Biochemist: The target is a MerR family transcriptional regulator from Burkholderiales.

Target sequence: MRIGELARRTGVSERMLRYYENEGLLNPRRTDSGYREYGSDEVDAAQRIRTLSAAGLKISSIRLLLPCVLGEKPVFHPCVEARALLRGEVEKLDVRLRELSETREVVARLLNAVDTNETLAL

Starting minibinder: MSREEELEQVLRHAESLIEYWGREYGLNEEKARRFLRRFRRAVERGDKGELTYDRVRREKAEIALGNPRVTMYFFNYIYGAYRRLLRR

Here is the predicted structure of the unmutated complex.
């Protein structure tokens, strides 16, 4: 298939698909005319890159992790580098969750004040 | 990181994958390590012609004993690194 069909199937823009190729994450065959040719391997890879990117991983982390992830359920190879990277990403996410929780608490307290004091002058 | 440092990181990670996948999924470790040696030499020599897409695809088929998805991601990692490290 061509890049437009890959973009439709994966929900990844053509610009991002070219970026992933430039970063070595996608390696499509070139036809004799020089056009990129994509198969099921590239669909699977693009979907996984999208998932990891949506989780907040940078390209260098995605590059290292892609060969460790199999199927819909992660089947991780027990590589020290992958384990360390994932541990670090979980720690970053825990910090963000705490910050978001603190923000939610502030808003919830304001809502409660409004609910218990008919009118608030802020 | 220098090209040399990145090459060594790629080789270490690839060796870990071969050891794990060889044990768990029956990857042909000898052929996979031979492929890694070819990759290393090609990068060290700056040889952009050594690993063509068609050659990588054929070696993938020869090495992939029973789990094509594991083999696909392994070869994609190496071929992507080859293209990246030898980018004009």
């Amino acid at each position: 298939m061509r890049i437009g069909e890959l973009a439709r199937r994966t929900g990844v823009s053509e610009r991002m698909l070219r970026y992933y190729e430039n970063e070595g994450l996608l390696n499509p065959r070139r036809t004799d005319s020089g056009y990129r040719e994509y198969g099921s391997d590239e669909v699977d890879a693009a979907q996984r890159i999208r998932t990891l990117s949506a989780a907040g991983l940078k390209i260098s982390s995605i590059r290292l992790l892609l060969p460790c992830v199999l199927g819909e359920k992660p089947v991780f190879h027990p590589c020290v580098e992958a384990r360390a990277l994932l541990r670090g990403e979980v720690e970053k996410l825990d910090v963000r969750l705490r910050e978001l929780s603190e923000t939610r608490e502030v808003v919830a307290r304001l809502l409660n004040a409004v609910d218990t004091n008919e009118t608030l002058a802020l | 990181m220098s090209r040399e440092e990145e090459l060594e990181q790629v080789l270490r990670h690839a060796e870990s994958l071969i050891e794990y996948w060889g044990r768990e999924y029956g990857l042909n470790e000898e052929k996979a390590r031979r492929f890694l040696r070819r990759f290393r030499r090609a990068v060290e020599r700056g040889d952009k012609g050594e690993l063509t897409y068609d050659r990588v695809r054929r070696e993938k088929a020869e090495i992939a004993l029973g789990n094509p998805r594991v083999t696909m991601y392994f070869f994609n990692y190496i071929y992507g690194a080859y293209r990246r490290l030898l980018r004009r």

Structural biologist: Every effect is judged from a predicted interface, so structures and outcomes alike are computed, not measured.

Biochemist: Binder L17 touches target P67 and H77, binder Y25 touches target L70, and binder R83 bonds to target E21 and N27. Does L17->F + Y25->F + R83->Q leave predicted binding unchanged?

Structural biologist: No, predicted binding falls sharply, and no reliable complex emerges. Glutamine cannot keep the salt bridge to target E21, which may contribute.

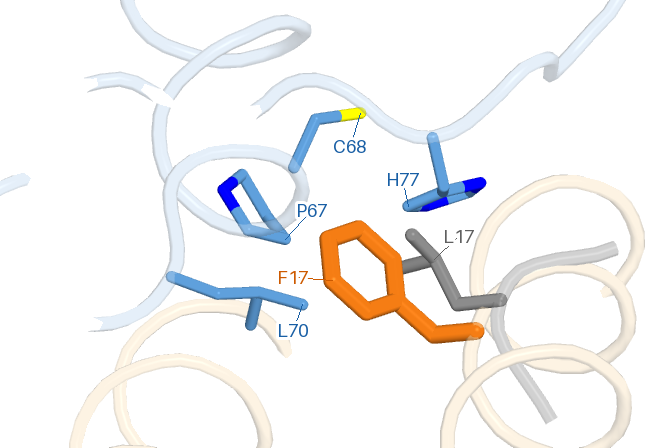
L17->F near target P67 and H77, with the old side chain gray, the new one orange and target residues blue. Throughout, dashed lines are the polar contacts of just the one model drawn; the discussion ignores those that don't recur across predictions.

Biochemist: Binder H13 hydrogen-bonds to target L64's backbone, binder D54 has no steady partner, and binder R84 lies against target R63. If I introduce H13->F + D54->L + R84->H, does modelled binding go down?

Structural biologist: Yes, it drops steeply, leaving the placement uncertain. One possible cause is that phenylalanine cannot supply histidine's hydrogen bond.

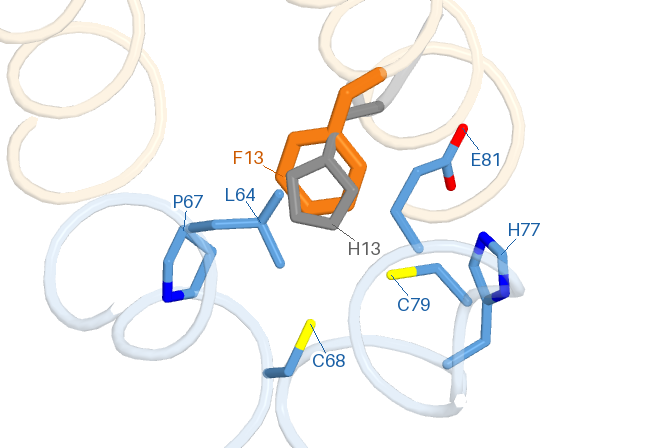
H13->F beside target L64, C68 and C79.

Biochemist: Binder S16 grazes target H77 and C79, while binder Y79 and R84 meet target N27 and R63, respectively. If S16->E + Y79->R + R84->Y were the only difference, would predicted binding remain the same?

Structural biologist: No, it would decrease greatly. Without a trustworthy structure, contacts cannot tell us why.

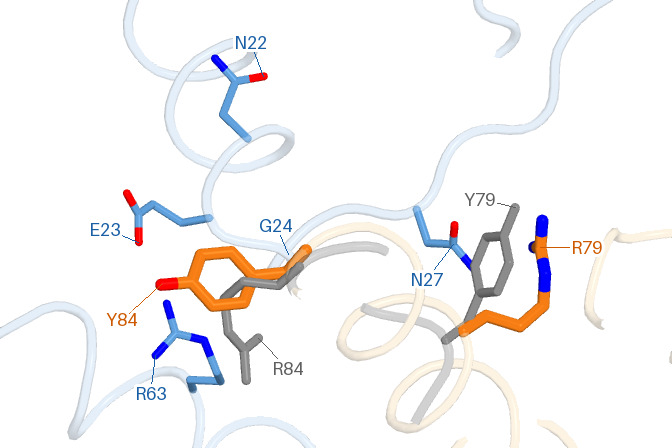
Y79->R + R84->Y with target E23, N27 and R63.

Biochemist: Binder N76 hydrogen-bonds to target L25 and N27, and binder Y79 rests on the latter. Would N76->Q + Y79->L help or hurt the modelled interaction?

Structural biologist: Hurt, badly. No clear arrangement is predicted, perhaps because both substitutions disturb the fit around target N27.

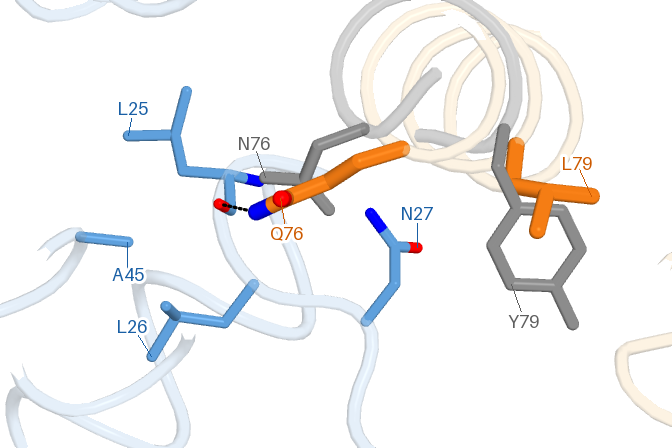
N76->Q + Y79->L near target L25 and N27.

Biochemist: Binder W21 touches target L70 and H77, and binder V70 also meets target L70. Binder Y73 hydrogen-bonds to target D44 and R48 and lies against A45, L66 and P67. Does W21->F + V70->P + Y73->N give better predicted affinity?

Structural biologist: Yes, better predicted affinity, so this mutant becomes the working design. Binder N73 hydrogen-bonds to the backbone of target P67 and V69; binder F21 still touches target L70, which the proline only brushes. A short amide may suit that exposed backbone, though no substitution can take sole credit.

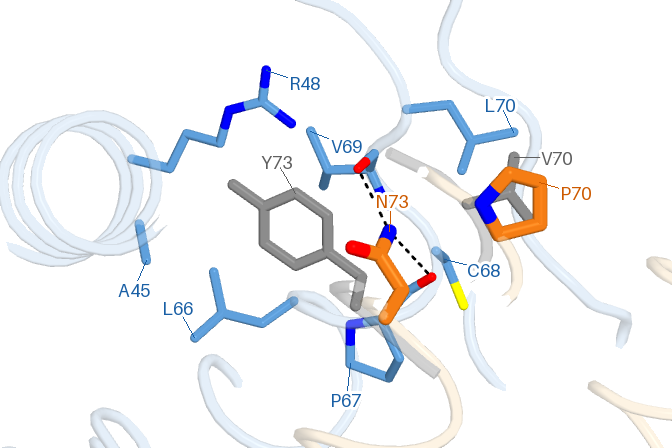
V70->P + Y73->N beside target P67, V69 and L70.

Biochemist: Binder Y25 leans on target L70, and binder R83 pairs with target E21 and N27. Is the working design improved by Y25->V + R83->S?

Structural biologist: It appears not; predicted binding worsens. Neither new side chain keeps a steady contact, probably being too short, and binder N73 loses its bond to target P67.

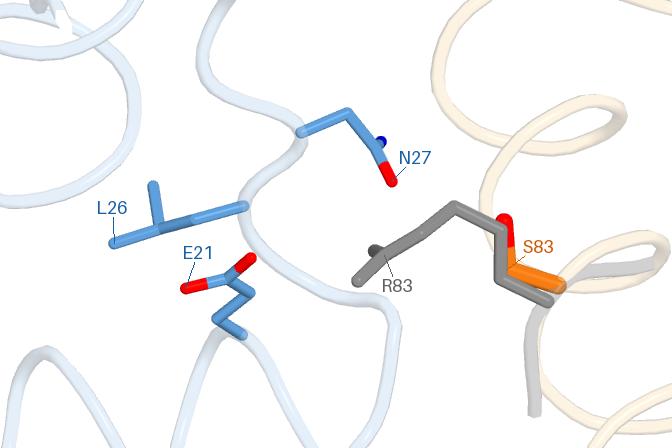
R83->S with target E21, L26 and N27.

Biochemist: Binder F21 sits against target L70, and binder Y53 against target R29. Does F21->L + Y53->R leave computed binding unchanged?

Structural biologist: No, it goes down. Binder R53 gains backbone bonds to target N27 and P28, but binder L21 lets go of target L70, and links to target E21, E23 and P67 are lost elsewhere. Those losses plausibly outweigh the gain.

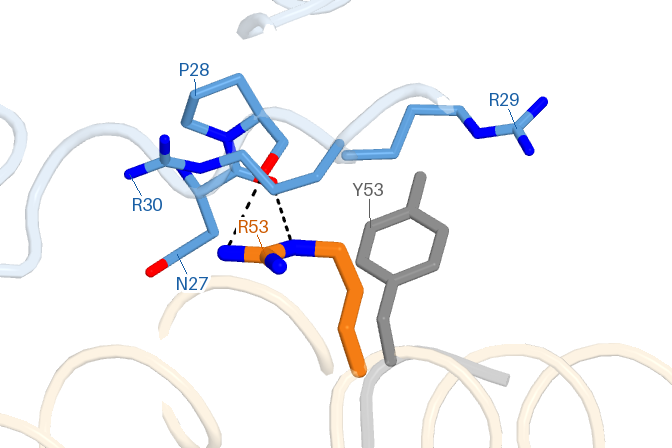
Y53->R near target N27, P28 and R29.

Biochemist: Binder Y20 touches target H77; binder R84 bonds to target E23's backbone, close to the target's similarly charged R63. So if I introduce Y20->H + R84->Q, does predicted binding go down?

Structural biologist: Yes, it drops. Yet binder H20 retains target H77, and binder Q84 bonds to the backbone of target N22 and E23 without the repulsion. The contacts don't explain this result.

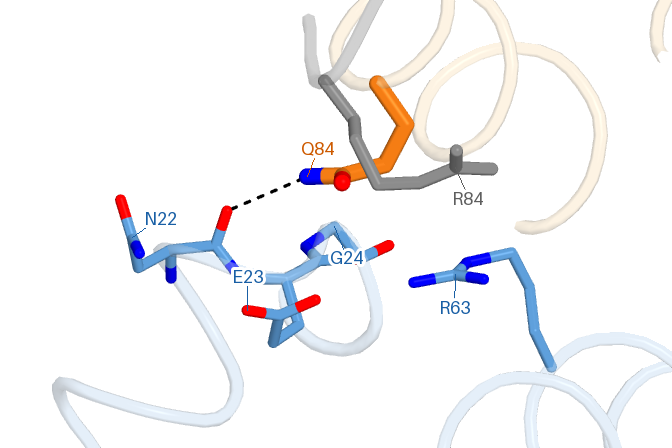
R84->Q beside target N22, E23 and R63.

Biochemist: Binder Y53 meets target R29, binder N73 bonds to target P67 and V69, and binder N76's backbone bonds to target N27. With Y53->R + N73->Y + N76->Y as the only difference, would modelled binding remain the same?

Structural biologist: No, it would decrease sharply, with no dependable docking. Restoring tyrosine at binder position 73 presumably sacrifices asparagine's bonds, but its effect isn't isolated.

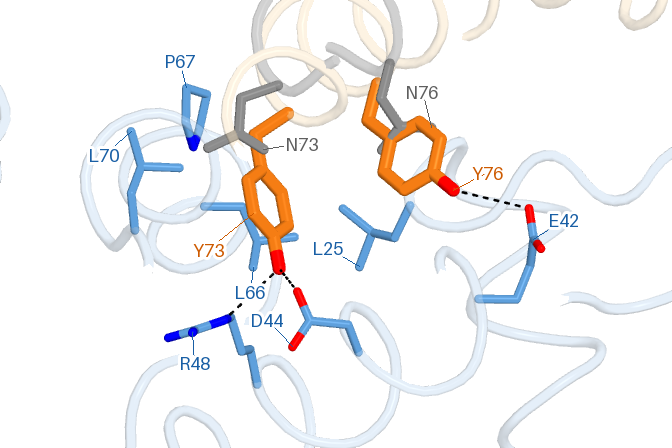
N73->Y + N76->Y among target E42, D44, R48 and P67.

Biochemist: Binder Y25 and Y53 touch target L70 and R29, respectively, and binder R83 forms a salt bridge with target E21. Would Y25->F + Y53->Q + R83->E help or hurt?

Structural biologist: Hurt greatly, by prediction. Binder F25 keeps its contact and Q53 bonds to target P28's backbone, but binder E83 finds no steady partner. Placing an acid near target E21 is a likely cost.

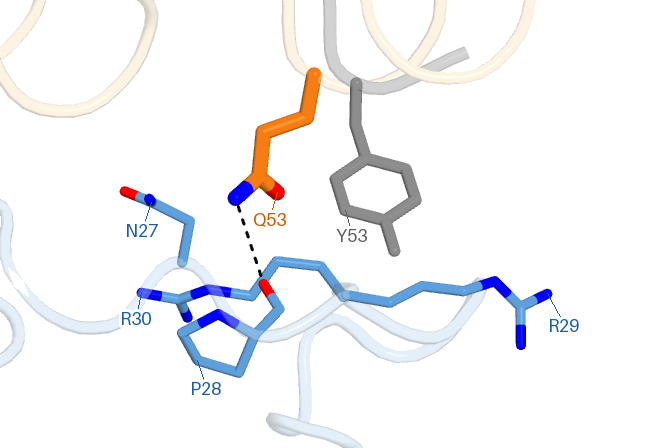
Y53->Q with target P28 and R29.

Biochemist: Binder Y53 contacts target R29, binder N76 contacts target N27, and binder Y77 lies across target R63 and P67. Does Y53->R + N76->Y + Y77->R give better predicted affinity than the working design has?

Structural biologist: No, far poorer predicted affinity, and no convincing complex. Both new arginines might be repelled by the target's own.

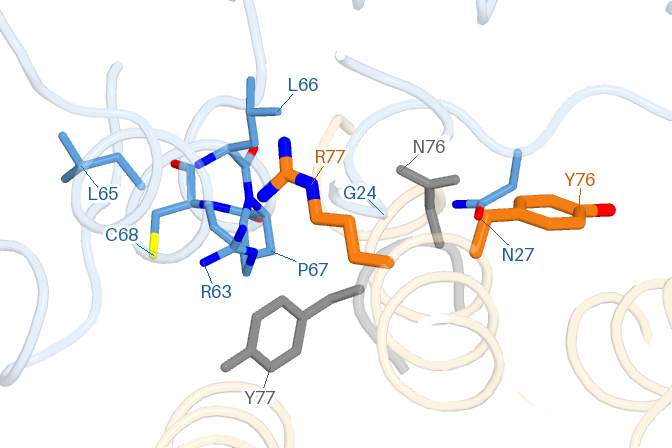
N76->Y + Y77->R laid onto the working design's pose, near target N27, R63 and P67.

Biochemist: Binder Y53 rests on target R29, while binder R69 forms a salt bridge with target D44, near target R48 and L70. Is the binder improved by Y53->E + R69->L?

Structural biologist: It appears not; computed binding worsens greatly, and the placement is unresolved. Losing the ring's packing and the salt bridge together may be responsible.

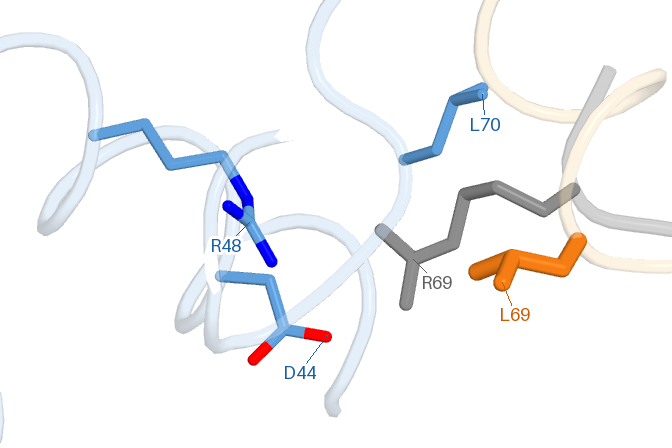
R69->L beside target D44, R48 and L70.

Biochemist: Binder Y53 touches target R29, binder P70 skims target L70, and binder N76's backbone bonds to target N27. Does Y53->F + P70->K + N76->H leave predicted binding unchanged?

Structural biologist: No, it goes down. Those contacts survive, and binder F53 adds target P28. Binder R84 loses its bond to target E23, but the cause remains unclear.

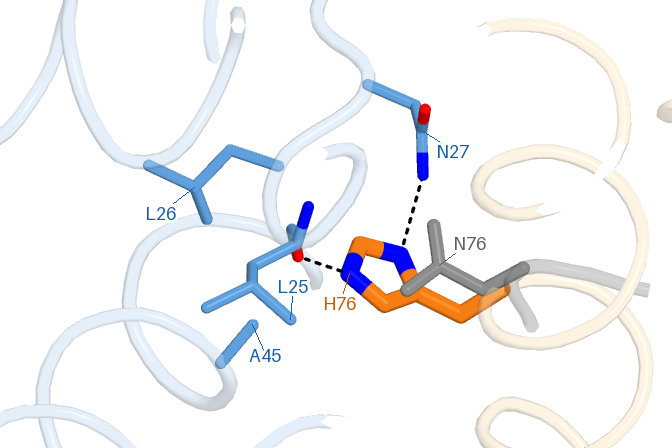
N76->H near target L26, N27 and A45.

Biochemist: Binder N73 bonds to target P67 and V69, binder Y77 covers target R63 and P67, and binder G80 just reaches target G24 and N27. If I introduce N73->T + Y77->F + G80->R, does expected binding go down?

Structural biologist: Yes, it drops steeply, with no credible pose. Threonine may not reach the target backbone, and arginine may crowd the space where glycine fits.

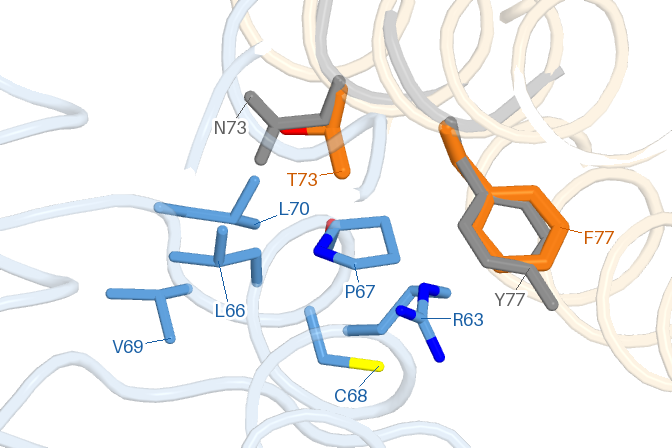
N73->T + Y77->F laid onto the working design's pose, near target R63, P67 and V69.

Biochemist: Binder N76 holds target N27 through its backbone alone, and binder L86 has no steady contact. If N76->Y + L86->M were the only difference, would predicted binding remain the same?

Structural biologist: No, it would increase, making this the working design. Binder Y76 nestles against target L26, N27, E42 and A45, hydrogen-bonding to E42 and N27's backbone, while binder K60 gains a salt bridge to target D41. Binder M86 stays unengaged, so the tyrosine probably drives the gain. The earlier mutants carrying it may have suffered from their other substitutions.

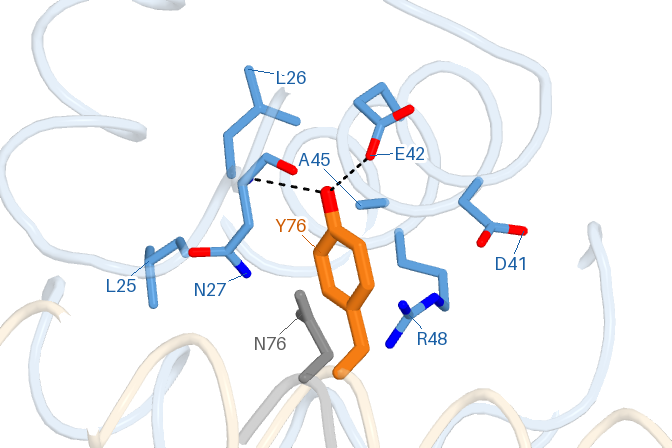
N76->Y among target L26, N27, E42 and A45.

Biochemist: Binder M72 touches target D44, whereas binder T71 and F75 lack steady partners. Would T71->A + M72->R + F75->L help or hurt the modelled interaction?

Structural biologist: Help, and all three are kept. Binder R72 lies against target D41 and forms a salt bridge with target D44, despite target R48 nearby; binder A71 and L75 remain unengaged. Binder Y53 gains a bond to target E42, while binder R69 and R83 lose their salt bridges. Positive charge plausibly suits this acidic patch, though the arginine is never tested alone.

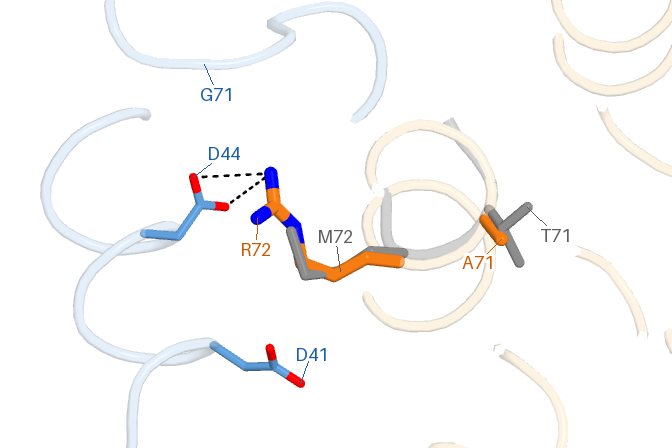
T71->A + M72->R with target D41 and D44.

Biochemist: Which design comes out best overall?

Structural biologist: That last mutant, predicted to bind far better than the start. It carries W21->F + V70->P + T71->A + M72->R + Y73->N + F75->L + N76->Y + L86->M.

Final sequence: MSREEELEQVLRHAESLIEYFGREYGLNEEKARRFLRRFRRAVERGDKGELTYDRVRREKAEIALGNPRPARNFLYYIYGAYRRLMRR

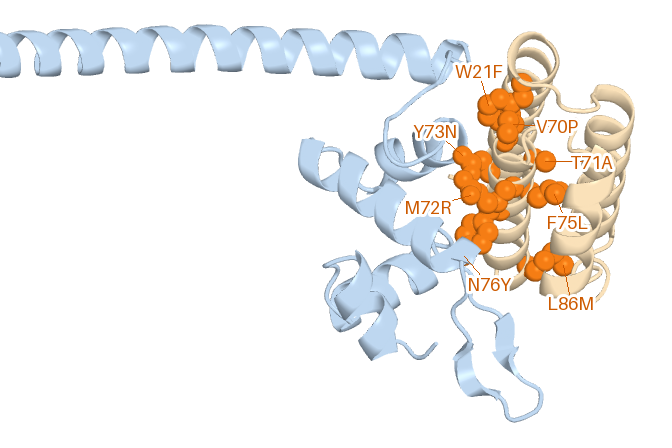
The whole final complex, with the target pale blue, the binder pale orange and side chains differing from the start as orange spheres.

Biochemist: What does this target want from a binder?

Structural biologist: The predictions favor an interface centered on the binder's fourth helix: asparagine at 73 for the backbone of target P67 and V69, tyrosine at 76 between target N27 and E42, and arginine at 72 facing target D44. Binder Y77 and Y79 add rings against target P67 and N27, and binder R57 and K60 answer target D41's charge. On the first helix, they favor histidine at 13 for target L64's backbone and aromatics at 20, 21 and 25 against target H77 and L70.

They disfavor small aliphatic residues at binder positions 21 and 25, arginine at 77 or 80, and replacing binder Y53, R83 or R84. Those cautions are tentative, since all come from combined substitutions, and binder R83 has no steady contact in the final model.